# Tuning a nanobody against a Niabella HTH domain protein

The target is an HTH cro/C1-type domain-containing protein from Niabella.

Target sequence: MLLTGIAIVAKQLREKLGLSQEEVVNDIKIKTDISIHIGRIETAVGNISVSNLSLLCEYYNISLSKFMTKVEEAMKKIKRQK

Starting nanobody, numbered sequentially rather than by an antibody scheme: QVQLVESGGGLVQAGGSLRLSCAASGSDSNILVMGWYRQAPGKQRELVAAIGLSGSTKYADSVKGRFTLSRDNAKNTVYLQMNSLKPEDTAVYYCNVRTSEEYWGQGTQVTVSS

A model of the two together, with the target as the first chain:
Amino acid sequence: MLLTGIAIVAKQLREKLGLSQEEVVNDIKIKTDISIHIGRIETAVGNISVSNLSLLCEYYNISLSKFMTKVEEAMKKIKRQK
Amino acid sequence: QVQLVESGGGLVQAGGSLRLSCAASGSDSNILVMGWYRQAPGKQRELVAAIGLSGSTKYADSVKGRFTLSRDNAKNTVYLQMNSLKPEDTAVYYCNVRTSEEYWGQGTQVTVSS
Repeated sequence: MLLTGIAIVAKQLREKLGLSQEEVVNDIKIKTDISIHIGRIETAVGNISVSNLSLLCEYYNISLSKFMTKVEEAMKKIKRQK
Repeated sequence: QVQLVESGGGLVQAGGSLRLSCAASGSDSNILVMGWYRQAPGKQRELVAAIGLSGSTKYADSVKGRFTLSRDNAKNTVYLQMNSLKPEDTAVYYCNVRTSEEYWGQGTQVTVSS
């Protein structure tokens, strides 16, 4: 459920900022010239490379360790709802 | 921590213009969203306009076509050009900046007389 946890946390960070998925894609593209498929990440459709995860964390001003801590918290909540 | 310095408010006649500025300092973090909210007496604070890193903007319906938001990323400064001002635009205008956290300015009064 790692990808589901990542999707949950990425969506929470974006929504807290009031940004659309398209706005995040455009912001990262302009800053880095890299296209990160935010929609696929937030629906857990495919893997994310470690380098793209790092870029996403940098964009959101969150360390990779803090991001993954939030991911683990989200994964625990999913388990408890079974 | 982010510090916000607002300027440019004041009194203006209806149909006139004002330009608000807000400079953000004190952070190594990306400033992801900059913008303005306003609050008239007895009303809730409402979004006026917001702008992202790429320059993508959002405007309240009540200000579309009259207000223009821009940002200078080198200076971490956002500008609100307010044209064709109406008495209904009278409010305290608050700079809002978002990184991983949200920051607010002290507010600047804009008063539009008829």

All structures and outcomes here come from prediction rather than measurement.

## 1. S100L

The predicted verdict on S100L, in the binder's CDR3, is destabilizing for binding. Serine rests against target N61, whereas the leucine design cannot be placed reliably on the target. A bulky, nonpolar group may be a poor neighbour for this polar loop residue. The starting design remains the current lead.

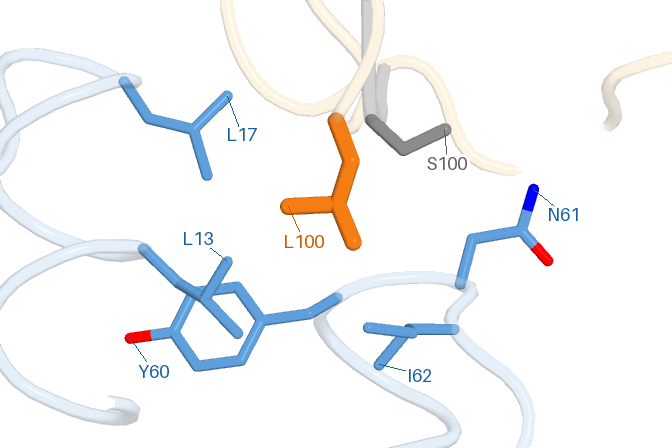
S100L near target Y60 and N61, with the old side chain gray, the new one orange and target residues blue. Each close-up shows one of several predicted models, with close polar atoms joined by dashes; only those that persist from model to model count as bonds in the text.

## 2. S100G

With S100G, the modelled complex seems more tightly bound. The serine's contact with target N61 gives way to backbone hydrogen bonds, from binder G100 to target K16 and from binder T99 to target N61. Since leucine fares worse here, a plausible reading is that a small, flexible residue lets the loop bring its backbone to the target. This design becomes the current lead.

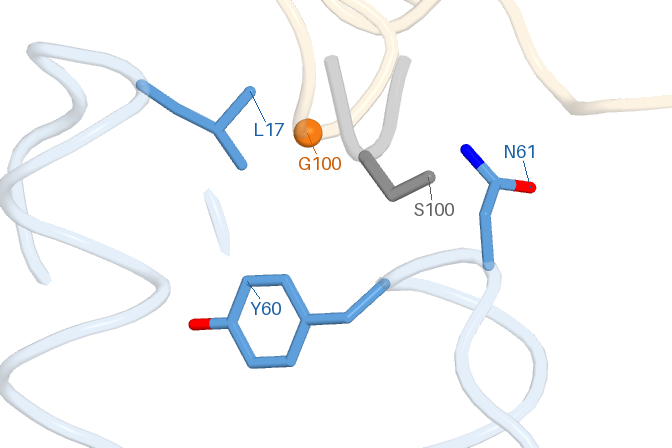
S100G beside target L17, Y60 and N61.

## 3. S54D

By the model's reckoning, the S54D design is a far weaker binder than the current lead. In CDR2, S54 lies against target N26, D27 and I30, and hydrogen-bonds to D27 through both backbone and side chain. Aspartate leaves no dependable binding arrangement, probably because its negative charge repels D27.

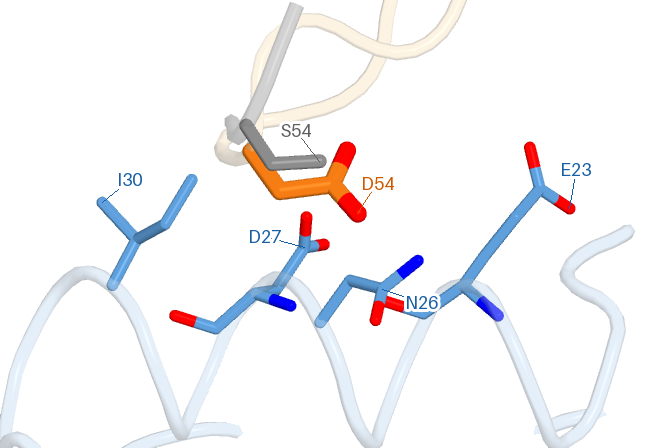
S54D laid onto the earlier design's pose, near target N26, D27 and I30.

## 4. L32I

The L32I design is expected to bind more tightly than the current lead. Leucine at this CDR1 position touches target L17, Y59 and Y60, while isoleucine keeps only L17 and Y59. The contacts alone do not explain the gain, though isoleucine's different branching may fit this hydrophobic patch better. L32I is carried forward with S100G.

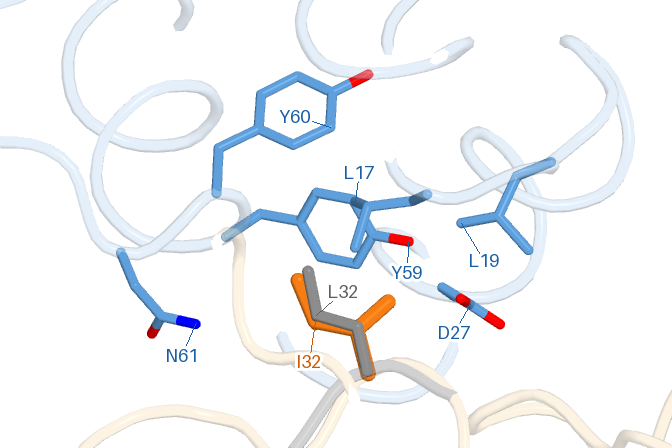
L32I among target L17, Y59 and Y60.

## 5. R98D

R98D, in CDR3, is computed to be strongly destabilizing for binding. Arginine lies along target L17 and hydrogen-bonds to its backbone. With aspartate, the binder's placement becomes uncertain, plausibly because a short, acidic side chain has neither the reach nor the donor groups to replace it.

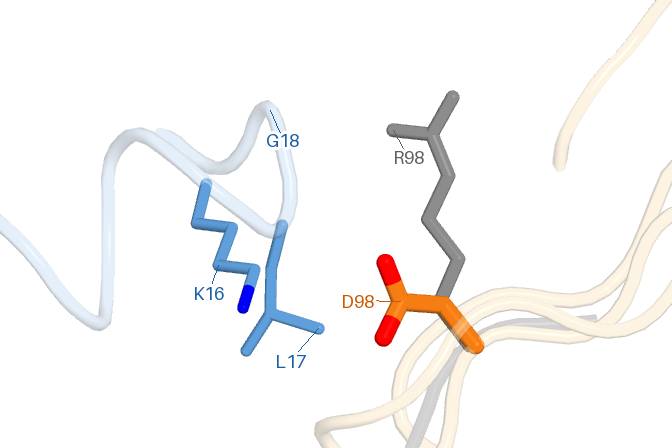
R98D superimposed on the earlier design's pose, by target K16, L17 and G18.

## 6. N30F and S56Q

With N30F in CDR1 and S56Q in CDR2, the predicted complex seems much more loosely bound. Binder N30 hydrogen-bonds to target K31 and N61 and to the backbone of target E58 and Y59. Phenylalanine trades this network for packing against target K31, L55, E58 and Y59. Binder S56 hydrogen-bonds to target E23, which glutamine only grazes.

Neighbours shift too: binder I32 moves from target L17 to L19, and binder V33 and L53 lose target L19 and Y59, respectively. Losing the asparagine's network is a likely cost, but the two substitutions cannot be judged separately.

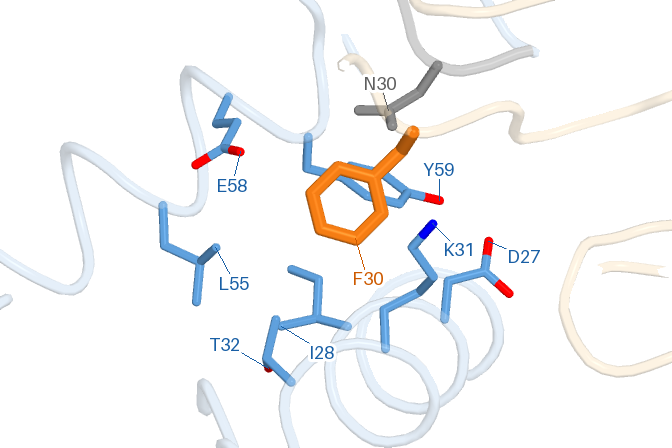
N30F near target K31, L55, E58 and Y59.

## 7. G52Y and T99D

The model rates the design with G52Y and T99D a far weaker binder than the current lead. Beforehand, G52 in CDR2 just brushes target D27, and T99 in CDR3 makes a backbone hydrogen bond to target N61. Afterwards, no trustworthy complex emerges. Tyrosine might crowd the interface, or aspartate might unsettle CDR3, and either or both could be responsible.

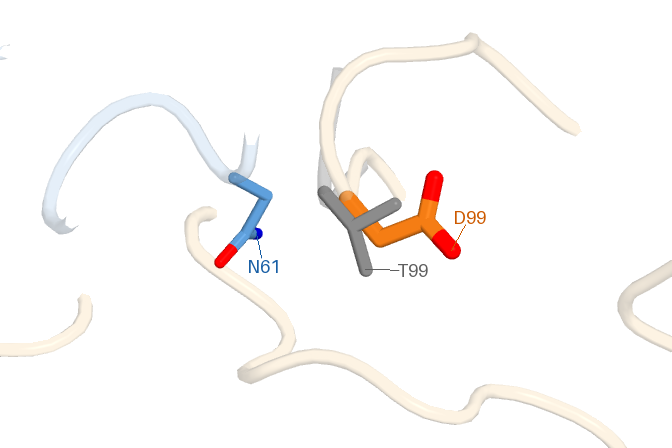
T99D beside target N61.

## 8. I32G

The I32G design should, by prediction, bind far less tightly than the current lead. Glycine removes the side chain that meets target L17 and Y59, and the binder no longer docks convincingly. This suggests that covering these hydrophobic residues matters, though extra flexibility in CDR1 could also contribute.

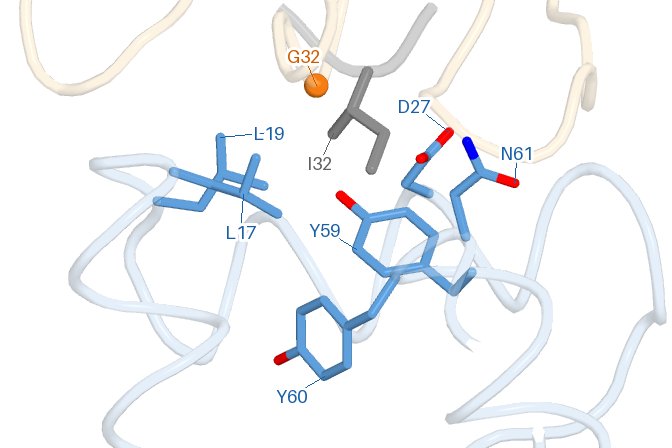
I32G facing target L17, L19 and Y59.

## 9. S54M

The predicted verdict on S54M is roughly neutral for binding. Methionine keeps the backbone hydrogen bond to target D27, gives up the side-chain one, and stretches across target D27, I28, K31 and T32. Binder G55 gains a backbone hydrogen bond to target D27, and binder I32 picks up target Y60 and N61. Meanwhile, binder N30 loses hydrogen bonds to target N61 and the backbone of target E58 and Y59. Gains and losses appear to cancel, and the current lead keeps serine.

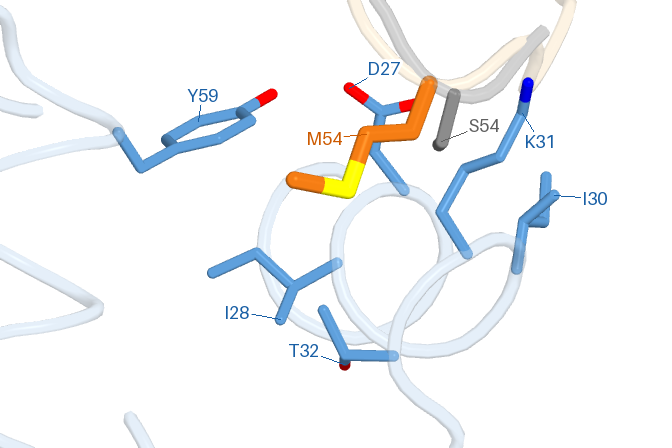
S54M with the old binder laid onto the new pose, near target D27, I28, K31 and T32.

## 10. I32T

With I32T, the computed complex seems far more loosely bound. Threonine branches like isoleucine but is smaller and carries a hydroxyl, and this design has no well-defined placement. Branching alone is apparently insufficient, and target L17 and Y59 probably need a larger nonpolar surface against them.

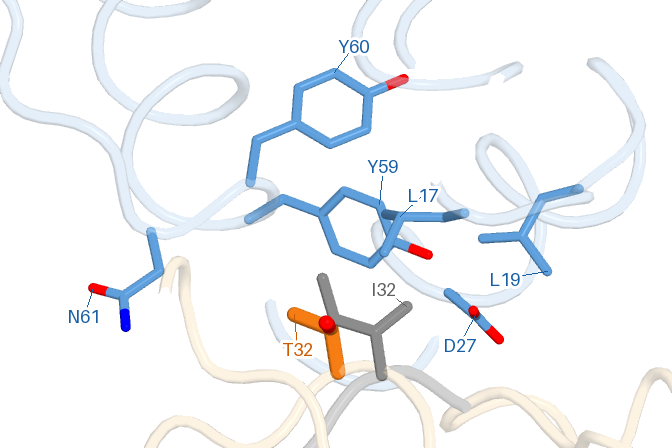
I32T near target L17, Y59 and Y60.

## 11. R98T

By the model's reckoning, the R98T design is a much weaker binder than the current lead. Where arginine supplies packing and a hydrogen bond at target L17, threonine yields no reliable complex. Because a neutral replacement suffers as the acidic one does, the likelier common cause is loss of arginine's long, positively charged, hydrogen-bonding side chain.

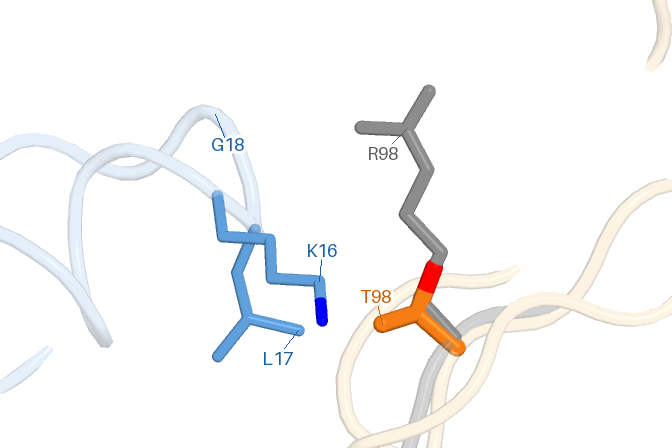
R98T laid onto the earlier design's pose, beside target K16, L17 and G18.

## 12. S29F and G52N

The design with S29F and G52N is predicted to bind more tightly than the current lead. In CDR1, phenylalanine rests on target N61, as serine does. In CDR2, asparagine turns a glancing contact with target D27 into packing and a hydrogen bond. Binder N30 loses a hydrogen bond to target N61, and binder S54 loses its packing on target D27.

An amide is a natural partner for a carboxylate, and an aromatic ring offers more surface, but neither substitution can claim the gain alone. Both join the current lead.

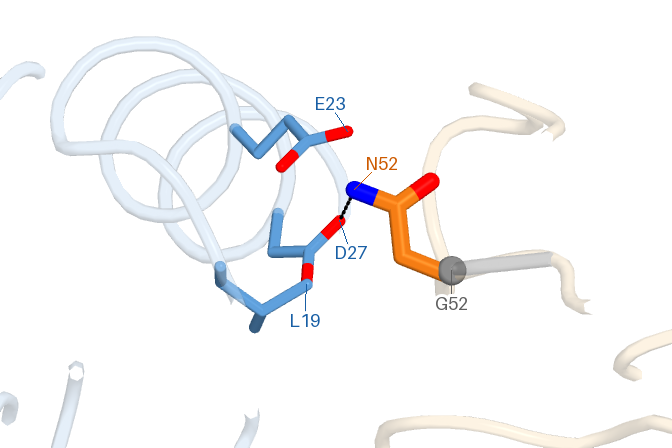
G52N near target L19, E23 and D27.

## 13. S56Y

S56Y is computed to be destabilizing for binding. Serine both touches and hydrogen-bonds to target E23. Tyrosine still touches it, but hydrogen-bonds to target E22 and N26 instead. The new bonds apparently do not compensate, which suggests that a small hydroxyl-bearing residue close to E23 is the better fit.

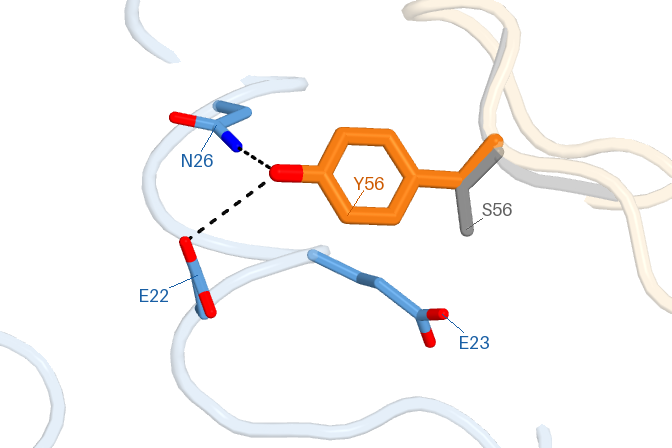
S56Y beside target E22, E23 and N26.

## 14. K58R

With K58R in CDR2, the modelled complex seems about as tightly bound. Both side chains hydrogen-bond to the backbone of target G18, and arginine adds a salt bridge to target E23. That brings no clear benefit, perhaps because pairing charges costs them favorable contact with water. The current lead keeps lysine.

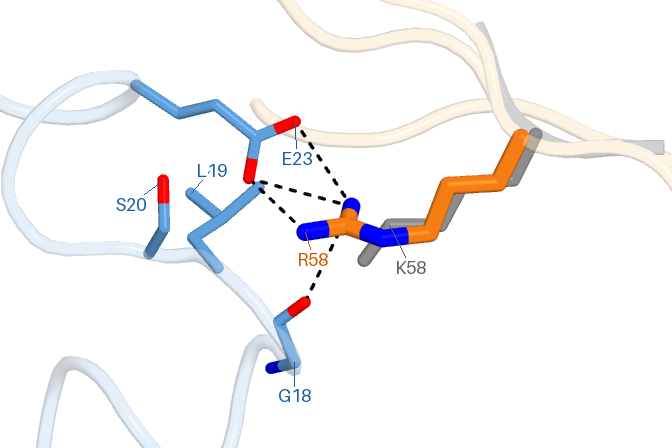
K58R near target G18 and E23.

## 15. F29M and S56A

The model rates the design with F29M and S56A a far weaker binder than the current lead. Neither new side chain holds a lasting contact, so position 29 loses target N61 and position 56 loses target E23. Binder N30 gains packing on target N61 but loses its hydrogen bond to the backbone of target Y59. The result fits a role for the serine's hydroxyl, without isolating it.

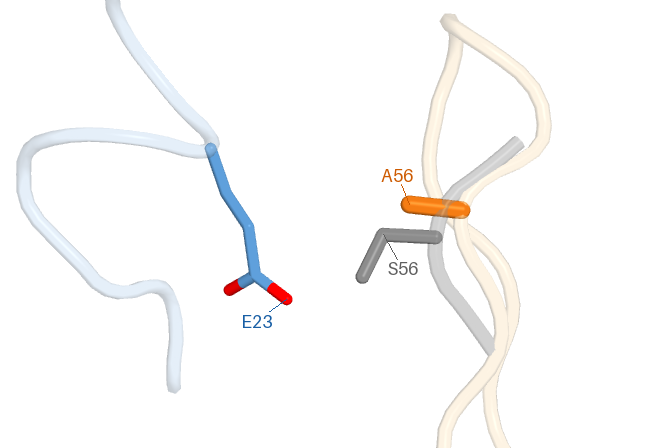
S56A opposite target E23.

## 16. N52D

The N52D design is expected to bind less tightly than the current lead. Aspartate still sits against target D27, but loses the hydrogen bond and brings a negative charge close to target E23 and D27. The two side chains are nearly the same shape, so repulsion and the missing donor are the likely causes.

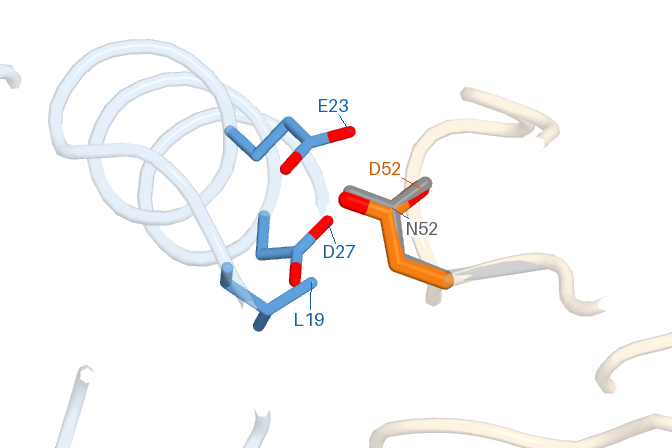
N52D beside target E23 and D27.

## 17. I32Y

The predicted verdict on I32Y is strongly destabilizing for binding. Isoleucine's packing against target L17 and Y59 gives way to a complex that cannot be modelled with confidence. Tyrosine may be too large for a site where glycine and threonine seem too small or too polar.

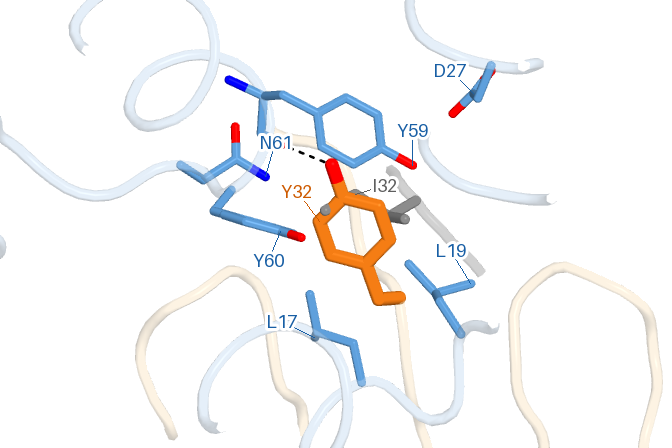
I32Y among target L17, Y59 and Y60.

## What the target wants from a binder

The best design is design 12, which carries S29F, L32I, G52N and S100G. It is predicted to bind far better than the starting nanobody, and its interface is modelled with confidence.

Final sequence: QVQLVESGGGLVQAGGSLRLSCAASGSDFNIIVMGWYRQAPGKQRELVAAINLSGSTKYADSVKGRFTLSRDNAKNTVYLQMNSLKPEDTAVYYCNVRTGEEYWGQGTQVTVSS

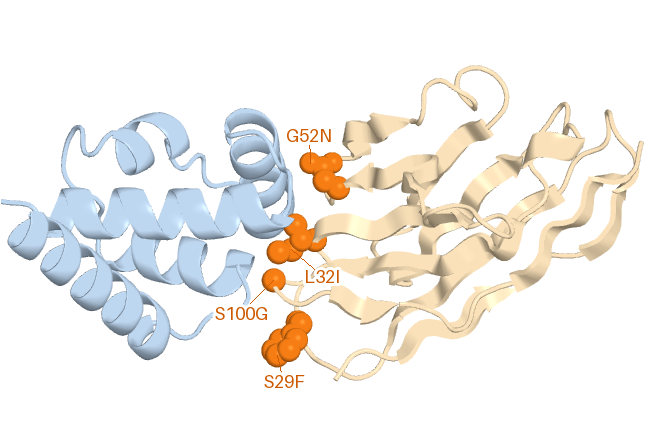
The whole final complex, with the target pale blue, the binder pale orange and the side chains that differ from the start as orange spheres.

The predictions favor a medium-sized aliphatic side chain at binder position 32, with isoleucine the best of those tried, against target L17 and Y59. Nearby, they favor keeping binder R98 to reach the backbone of target L17, and glycine at binder position 100, where CDR3 bonds through its backbone. Binder N30, with its hydrogen-bond network, and F29 also appear worth keeping, though their evidence comes only from paired substitutions.

Opposite the acidic helix face formed by target E23 and D27, the predictions favor neutral hydrogen-bond donors in CDR2: N52, S54 and S56. There is some latitude, since methionine at binder position 54 and arginine at 58 are tolerated without clear gain.

They disfavor aspartate at binder positions 52 and 54, short replacements for R98, leucine at 100, tyrosine at 56, and tiny, polar or bulky aromatic residues at 32.